# Editing a minibinder against a Sphingomonadaceae endonuclease

The target is an endonuclease from Sphingomonadaceae, possibly just one domain of it. The site is a surface of β-strands and adjoining loops, where arginines mingle with aromatic side chains and glycines.

Target sequence: MYKHVLGFAALAAGLTALAIPAEAQVRRGHAVVGRTASGQGIARWRSATREPGAATVRRGLQLSDGRGYRHERSRDYGPGHASVDRSTQFNNGRGATIARDASWGDGSFSGSRTTTLNNGDSYRRTTTATANGDGTANYSSSFTGPQGATRTVSGTVPTRR

The starting binder, with 63 residues and three helices: SDAADELIRLKRKLLRRYRNGEPFSYRDMVADIFDEVAPDVFDDDDDDLARDFLESLREIFGE

Structure prediction before any mutation:
Amino acid sequence: MYKHVLGFAALAAGLTALAIPAEAQVRRGHAVVGRTASGQGIARWRSATREPGAATVRRGLQLSDGRGYRHERSRDYGPGHASVDRSTQFNNGRGATIARDASWGDGSFSGSRTTTLNNGDSYRRTTTATANGDGTANYSSSFTGPQGATRTVSGTVPTRR
Amino acid sequence: SDAADELIRLKRKLLRRYRNGEPFSYRDMVADIFDEVAPDVFDDDDDDLARDFLESLREIFGE
Repeated sequence: MYKHVLGFAALAAGLTALAIPAEAQVRRGHAVVGRTASGQGIARWRSATREPGAATVRRGLQLSDGRGYRHERSRDYGPGHASVDRSTQFNNGRGATIARDASWGDGSFSGSRTTTLNNGDSYRRTTTATANGDGTANYSSSFTGPQGATRTVSGTVPTRR
Repeated sequence: SDAADELIRLKRKLLRRYRNGEPFSYRDMVADIFDEVAPDVFDDDDDDLARDFLESLREIFGE
């Protein structure tokens, strides 16, 4: 076990993922513990897992004065689609989640993003575009705020064929 | 990644097309599509996914 005190300095305790995944899963992680120049304790960590069609990263930071956060990002993906779920949570209870979904193919795109704050406020964006095969595309974009009010822009726009 | 670099180049090309007289809503469509995926959806080692998306954008925009 190693301890290290050089301002922000930390002793890394790395984990190398063993290549014994059921389906080519790879795990990596590390944690660092130390002190800042002012003597404030600090711990940082990060772990990552990857397998076919999915990836997750978790990381966090903790200070000895009680401040800190945790962050997680998960992706699921394959031909013509991807989704991302992201969460950031602070020790004081503030935080947010973001959910993204996107799909594409056959001359079309569809995407959405929802951001939700820990206080319950939610913001949603959507975007679609579909080629018509005549040098135009049908386009729609919307935004919904936390009070439910929605603004939408849509129409047919020229593209180059 | 190579595919990620190609996506950046395509975005620049499409936005220059806006500056060369394309209508206002064309630029918004391009920006919104890229904003829904970048930077959060693709990692540096996602060449297959990014290339799949790139092919679809070329189909939509006639590239």

All structures and binding outcomes here are computed, not measured. Each round edits the incumbent, the best design so far.

## Round 1: p.Met29Leu

Binder Met29, in helix 2, rests against target Ala129, Ala137, Tyr139 and Val157. With p.Met29Leu applied, predicted binding is reduced, and the incumbent stays. No reliable complex emerges; branched leucine may fit this patch less well than flexible methionine.

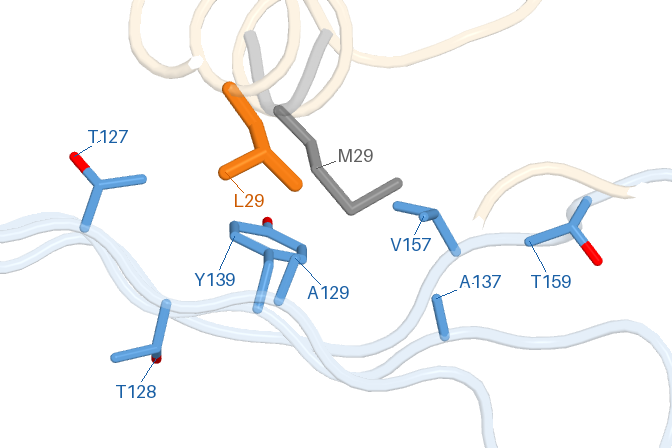
Edit p.Met29Leu near target Ala129, Tyr139 and Val157, with the old side chain gray, the new one orange and target residues blue. Each close-up shows one of several predicted models, with close polar atoms joined by dashes; some don't hold up in repeat predictions, and the text doesn't count them.

## Round 2: p.Phe24Asp

Binder Phe24, in the first loop, makes no lasting target contact. In predicted binding, p.Phe24Asp makes the design superior to the incumbent, and it is kept. Aspartate also stays clear of the target, so contacts do not explain the gain.

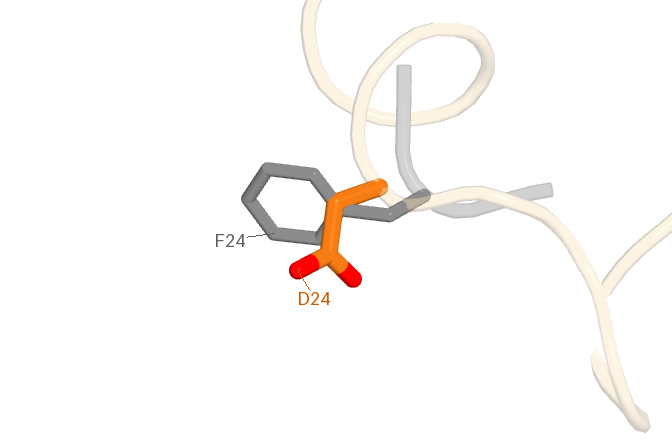
Edit p.Phe24Asp, with no target residue near enough to draw.

## Round 3: p.Tyr18Arg

Binder Tyr18, in helix 1, lies against target Thr159 and Arg160 and hydrogen-bonds to their backbone. Under p.Tyr18Arg, the modelled interaction is disfavoured, and tyrosine stays. Arginine finds no steady partner, suggesting that tyrosine's ring and hydroxyl suit this loop better than a charged tip.

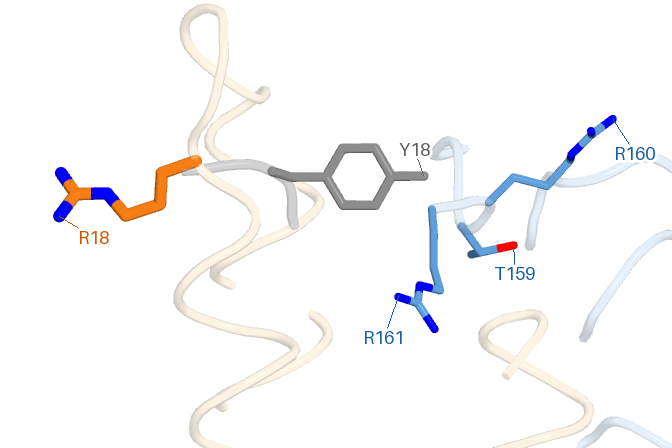
Edit p.Tyr18Arg beside target Thr159, Arg160 and Arg161.

## Round 4: p.Phe53Tyr and p.Glu59Lys

In helix 3, binder Phe53 touches target Trp104 and Phe109, while binder Glu59 meets target Asp106 and Gly107, bonding to the latter's backbone. Together, p.Phe53Tyr and p.Glu59Lys lower predicted affinity sharply and are dropped. The complex cannot be placed with confidence. A buried hydroxyl or the charge reversal could be responsible.

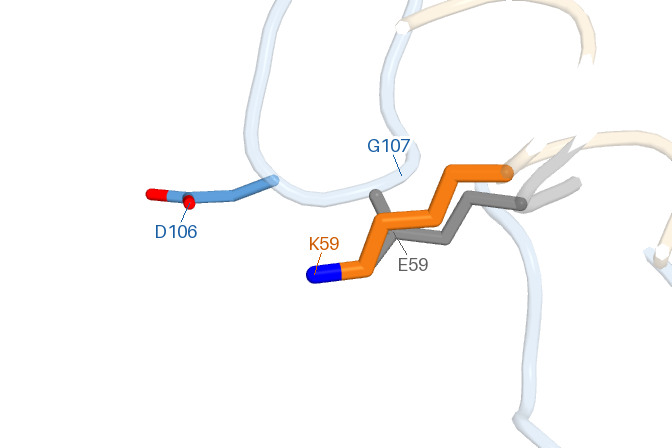
Edit p.Glu59Lys beside target Asp106 and Gly107.

## Round 5: p.Tyr18Glu

Binder Tyr18 still contacts target Thr159 and Arg160. Per the model, p.Tyr18Glu probably impairs recognition, so it is discarded. No dependable pose results. With either charge faring worse, tyrosine's shape and hydrogen bonding probably matter more than electrostatics here.

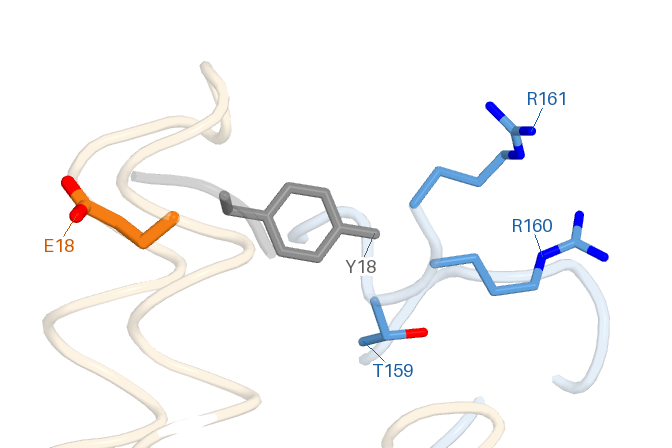
Edit p.Tyr18Glu beside target Thr159, Arg160 and Arg161.

## Round 6: p.Arg17Tyr

Binder Arg17, in helix 1, hydrogen-bonds to the backbone of target Thr159. With p.Arg17Tyr, binding drops in the prediction, and arginine remains. The docking becomes uncertain, perhaps because a rigid ring cannot reproduce that bond.

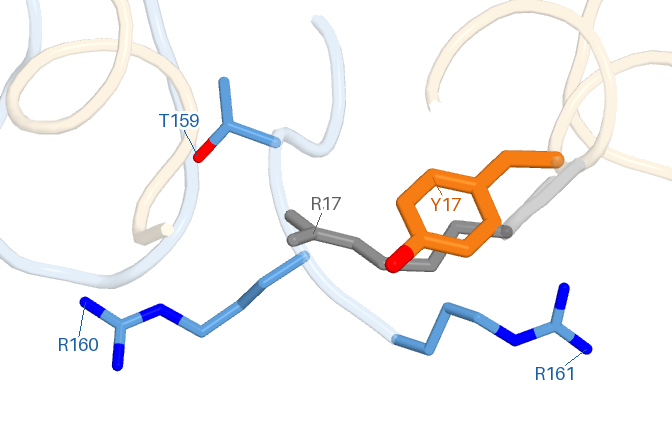
Edit p.Arg17Tyr near target Thr159, Arg160 and Arg161.

## Round 7: p.Asp44Glu

Binder Asp44, in the acidic loop after helix 2, has no consistent target partner. With p.Asp44Glu applied, predicted binding is enhanced, and this becomes the incumbent. Glutamate has no partner either, leaving the gain unexplained by contacts.

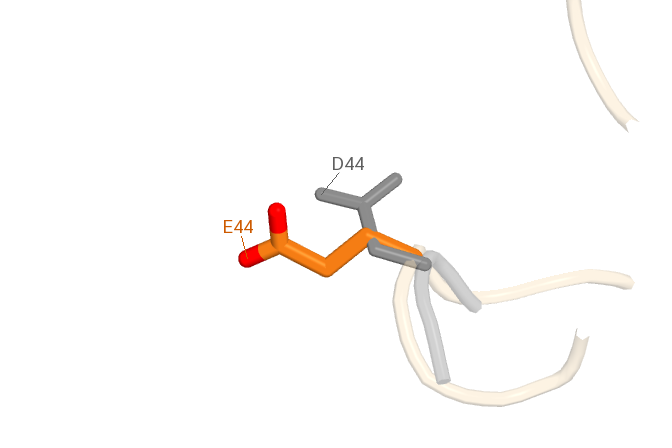
Edit p.Asp44Glu, with no target residue within drawing range.

## Round 8: p.Tyr26Arg and p.Asp52Ser

Binder Tyr26, in helix 2, grazes target Val157 and Pro158. Binder Asp52, in helix 3, hydrogen-bonds to target Trp104 and the Gly80 backbone. Combining p.Tyr26Arg and p.Asp52Ser makes the design far inferior in predicted binding, and neither is kept. No convincing pose appears. Serine may be too short for aspartate's bonds, but the pair prevents assigning blame.

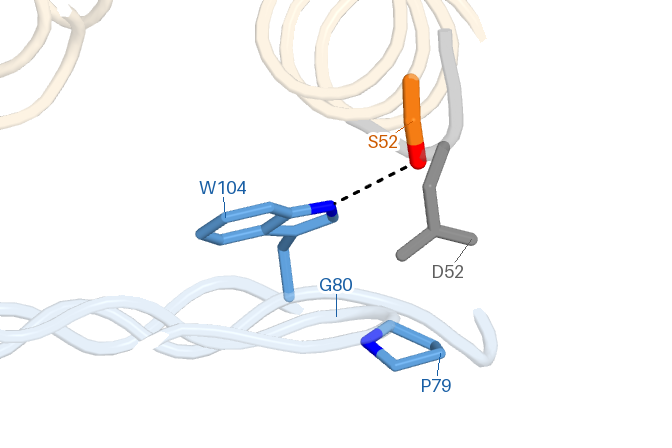
Edit p.Asp52Ser beside target Pro79, Gly80 and Trp104.

## Round 9: p.Asp40Val

Binder Asp40, late in helix 2, forms salt bridges with target Arg73, Arg86 and Arg100. Under p.Asp40Val, the modelled interaction is strongly disfavoured, so aspartate stays. Valine instead touches target Ala82 and Val84, apparently poor compensation for leaving the arginine cluster without this counter-charge.

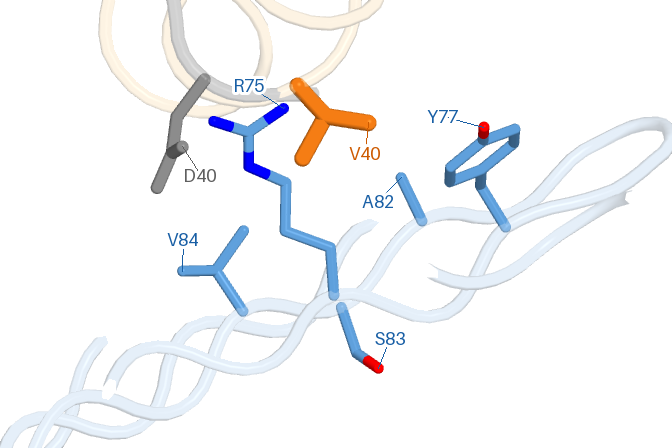
Edit p.Asp40Val near target Arg75, Ala82 and Val84, with the old binder overlaid on the new pose.

## Round 10: p.Asp43Glu

Binder Asp43, in the acidic loop, pairs with target Arg73 and Arg75. The edit p.Asp43Glu lowers predicted affinity and is set aside. Glutamate keeps the same salt bridges, so the contacts offer no explanation.

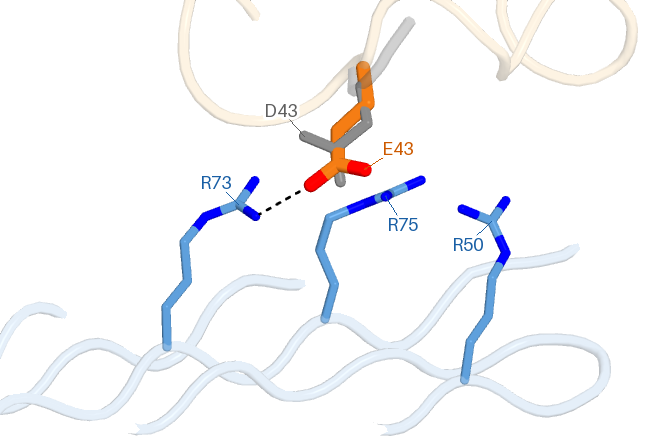
Edit p.Asp43Glu among target Arg50, Arg73 and Arg75.

## Round 11: p.Glu36Trp and p.Leu49Phe

Binder Glu36, in helix 2, lies over target Phe109 and Gly111, hydrogen-bonds to Thr127 and pairs with Arg125. Binder Leu49, in helix 3, touches target Tyr77 and Trp104. Per the model, p.Glu36Trp with p.Leu49Phe probably impairs recognition severely, and the incumbent stands.

The tryptophan sits against target Arg100, Asp101, Ala102 and Phe109, without glutamate's polar bonds, while the phenylalanine adds target Ala82 to leucine's partners. The added bulk may seat the helices poorly, though neither edit is isolated.

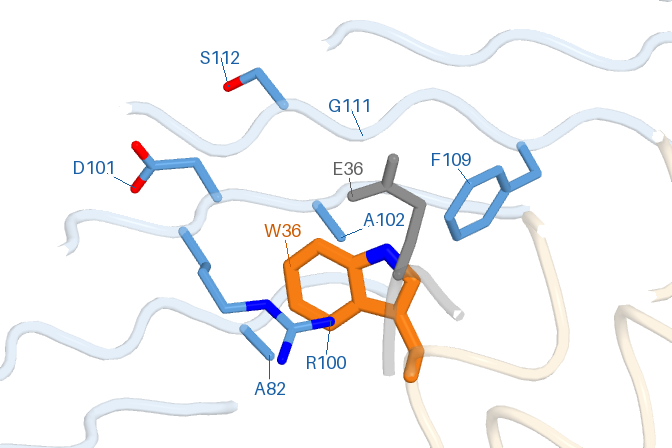
Edit p.Glu36Trp near target Arg100, Asp101, Ala102 and Phe109.

## Round 12: p.Tyr26Arg and p.Glu36Trp

Binder Tyr26 still skims target Val157 and Pro158, and binder Glu36 still engages target Phe109, Gly111, Arg125 and Thr127. With p.Tyr26Arg and p.Glu36Trp, binding rises greatly in the prediction, and both are carried forward.

The pose shifts. Binder Arg26 hydrogen-bonds to the backbone of target Thr159 and Arg160. Binder Trp36 covers target Phe109, Gly111, Ser112, Thr126 and Thr127, alongside Arg100 and Arg125; the glycine plausibly leaves room for a broad ring. Helix 1 also gains a foothold, with binder Ala4, Asp5 and Leu7 meeting target Phe143, Arg151 and Arg125, respectively. The credit belongs to the pair, each of which appeared earlier in a losing combination.

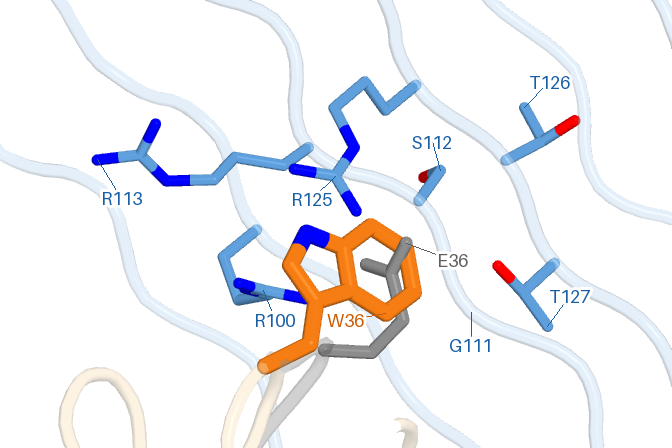
Edit p.Glu36Trp near target Arg100, Gly111, Arg125 and Thr127.

## Round 13: p.Lys11Trp

Binder Lys11, in helix 1, touches target Val153 and sits near the like-charged Arg125. With p.Lys11Trp applied, predicted binding is greatly reduced, so lysine stays. Tryptophan makes no stable contact, the pose moves, and helix 1 loses its foothold. The bulk probably costs more than removing the repulsion saves.

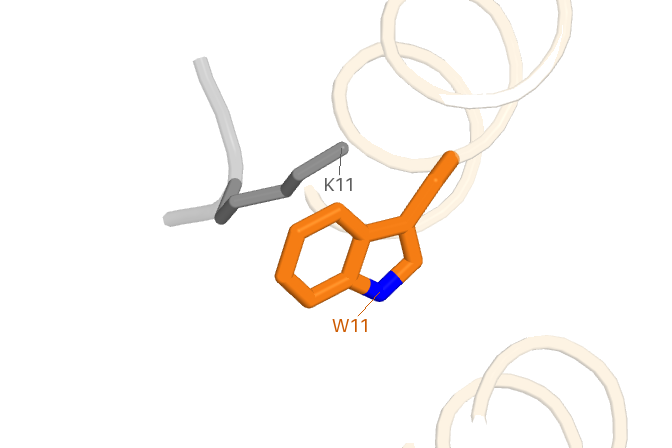
Edit p.Lys11Trp, with the old binder overlaid on the new pose and no target residue close enough to draw.

## Round 14: p.Trp36Gln

Binder Trp36 spans the target patch around Gly111. In predicted binding, p.Trp36Gln leaves the design far inferior to the incumbent, which stands. Glutamine touches target Gly111 and Ser112 and bonds to the Arg125 backbone, but no longer reaches Phe109. The binder shifts and the foothold goes, suggesting that the ring's breadth supports this pose.

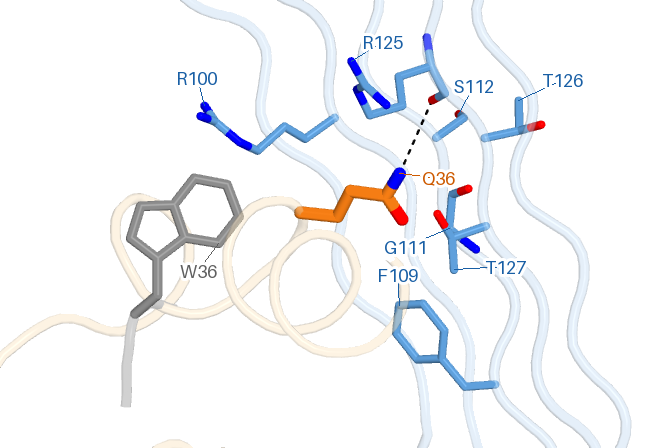
Edit p.Trp36Gln near target Gly111, Ser112 and Arg125, with the old binder overlaid on the new pose.

## Round 15: p.Val41Phe and p.Asp45His

Binder Val41, ending helix 2, nestles against target Ala82, Val84 and Arg100, while binder Asp45, in the acidic loop, pairs with target Arg50. Under p.Val41Phe and p.Asp45His, the modelled interaction is strongly disfavoured, and both are dropped. Phenylalanine loses target Arg100, histidine merely touches Arg50, and the pose shifts at the foothold's expense. Crowding, the lost salt bridge or both could be responsible.

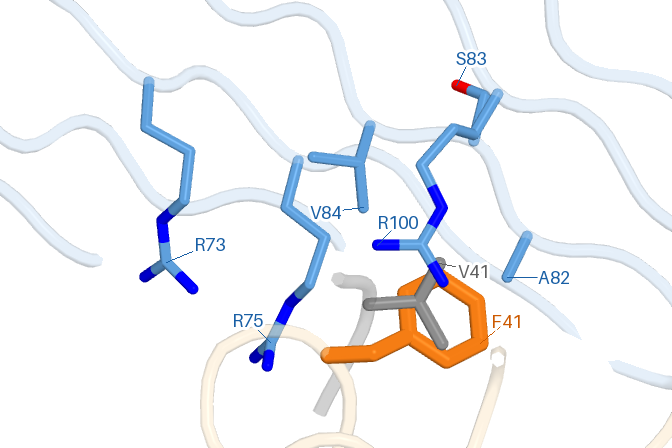
Edit p.Val41Phe near target Ala82, Val84 and Arg100.

## Round 16: p.Ile8Tyr and p.Tyr18Trp

In helix 1, binder Ile8 contacts target Arg151 and Val153. Binder Tyr18 now lies against target Val157 and Pro158, bonding to the latter's backbone. Together, p.Ile8Tyr and p.Tyr18Trp lower predicted affinity and are not retained.

Binder Tyr8 keeps isoleucine's partners, and Trp18 keeps the hydrogen bond while reaching target Ala137 and Tyr139. However, binder Ala4 and Leu15 lose target Phe143 and Tyr139, respectively, so one or both larger rings may unsettle the helix.

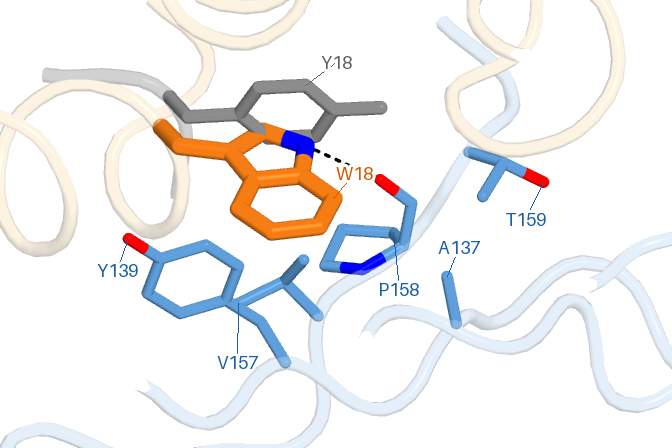
Edit p.Tyr18Trp near target Ala137, Tyr139, Val157 and Pro158.

## Round 17: p.Trp36Leu

Binder Trp36 reaches across target Gly111 to Arg125, Thr126 and Thr127. Per the model, p.Trp36Leu probably impairs recognition, so tryptophan stays. Leucine touches target Phe109, Gly111, Ser112 and Arg113 but misses the Arg125 strand, and the foothold disappears as the binder moves. Its penalty is milder than glutamine's, suggesting that hydrophobicity helps but cannot replace the ring's area.

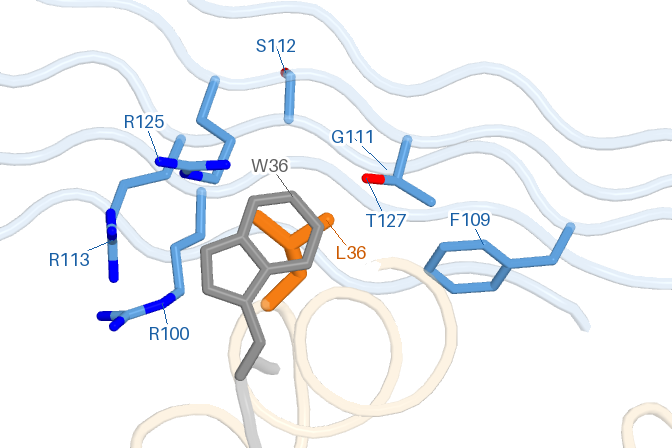
Edit p.Trp36Leu near target Phe109, Gly111, Ser112 and Arg113.

## Round 18: p.Arg26Val

Binder Arg26 hydrogen-bonds to the backbone of target Thr159 and Arg160. With p.Arg26Val, binding drops in the prediction, and arginine is retained. Valine settles against target Tyr139 and Val157 in a shifted pose lacking the foothold. Arginine's reach and hydrogen-bond donors probably help hold the incumbent's orientation.

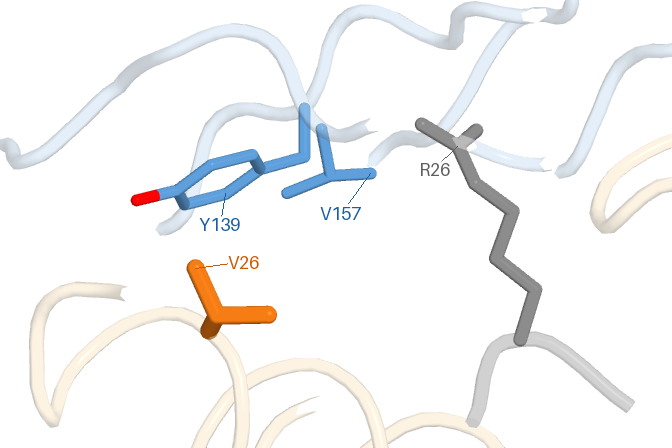
Edit p.Arg26Val beside target Tyr139 and Val157, with the old binder overlaid on the new pose.

## Round 19: p.Arg19Tyr

Binder Arg19, in helix 1, only brushes the target strand from Ser154 to Val157. With p.Arg19Tyr applied, predicted binding is greatly reduced, and the incumbent stays. Tyrosine finds no lasting partner, the pose changes and the foothold is lost. Arginine's faint contacts do not explain so large an effect.

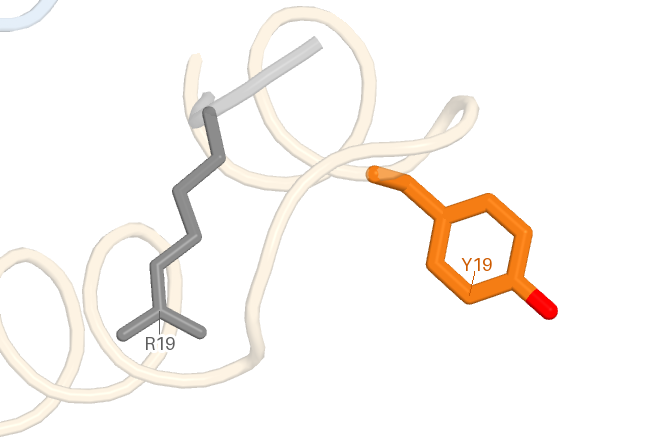
Edit p.Arg19Tyr, with the old binder overlaid on the new pose and no target residue near enough to draw.

## The final design

The best design comes from round 12 and carries p.Phe24Asp, p.Tyr26Arg, p.Glu36Trp and p.Asp44Glu. Its predicted binding is far better than the starting binder's, and its interface is modelled with confidence.

Final sequence: SDAADELIRLKRKLLRRYRNGEPDSRRDMVADIFDWVAPDVFDEDDDDLARDFLESLREIFGE

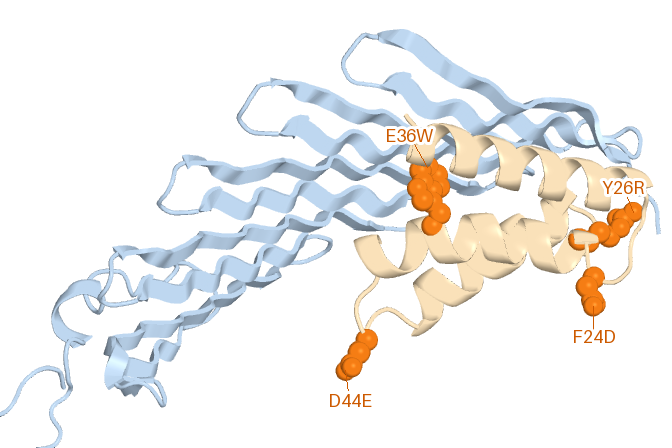
The final complex, with the target pale blue, the binder pale orange and side chains that differ from the start as orange spheres.

## What this target wants

The predictions favour a broad aromatic ring at binder position 36, over target Gly111, together with arginine at position 26 reaching the backbone of target Thr159 and Arg160. In that pose, helix 1 lies along target Phe143, Arg151 and Val153, an arrangement that many edits disturb.

They also favour acids facing the target's arginines: binder Asp40 at Arg86, Arg100 and Arg113, and the short Asp43 at Arg73 and Arg75. Binder Leu49 and Phe53 supply hydrophobic cover around target Trp104, and binder Asp52 hydrogen-bonds to it, though these were only edited in pairs. Binder Met29 and Tyr18 fare better than their tested replacements, and the gains from binder Asp24 and Glu44 remain unexplained.

The predictions argue against removing the charge at binder position 40, shrinking Trp36 or Arg26, and putting aromatic rings at positions 11, 17 or 19. They also show that an edit that loses with one partner can win with another.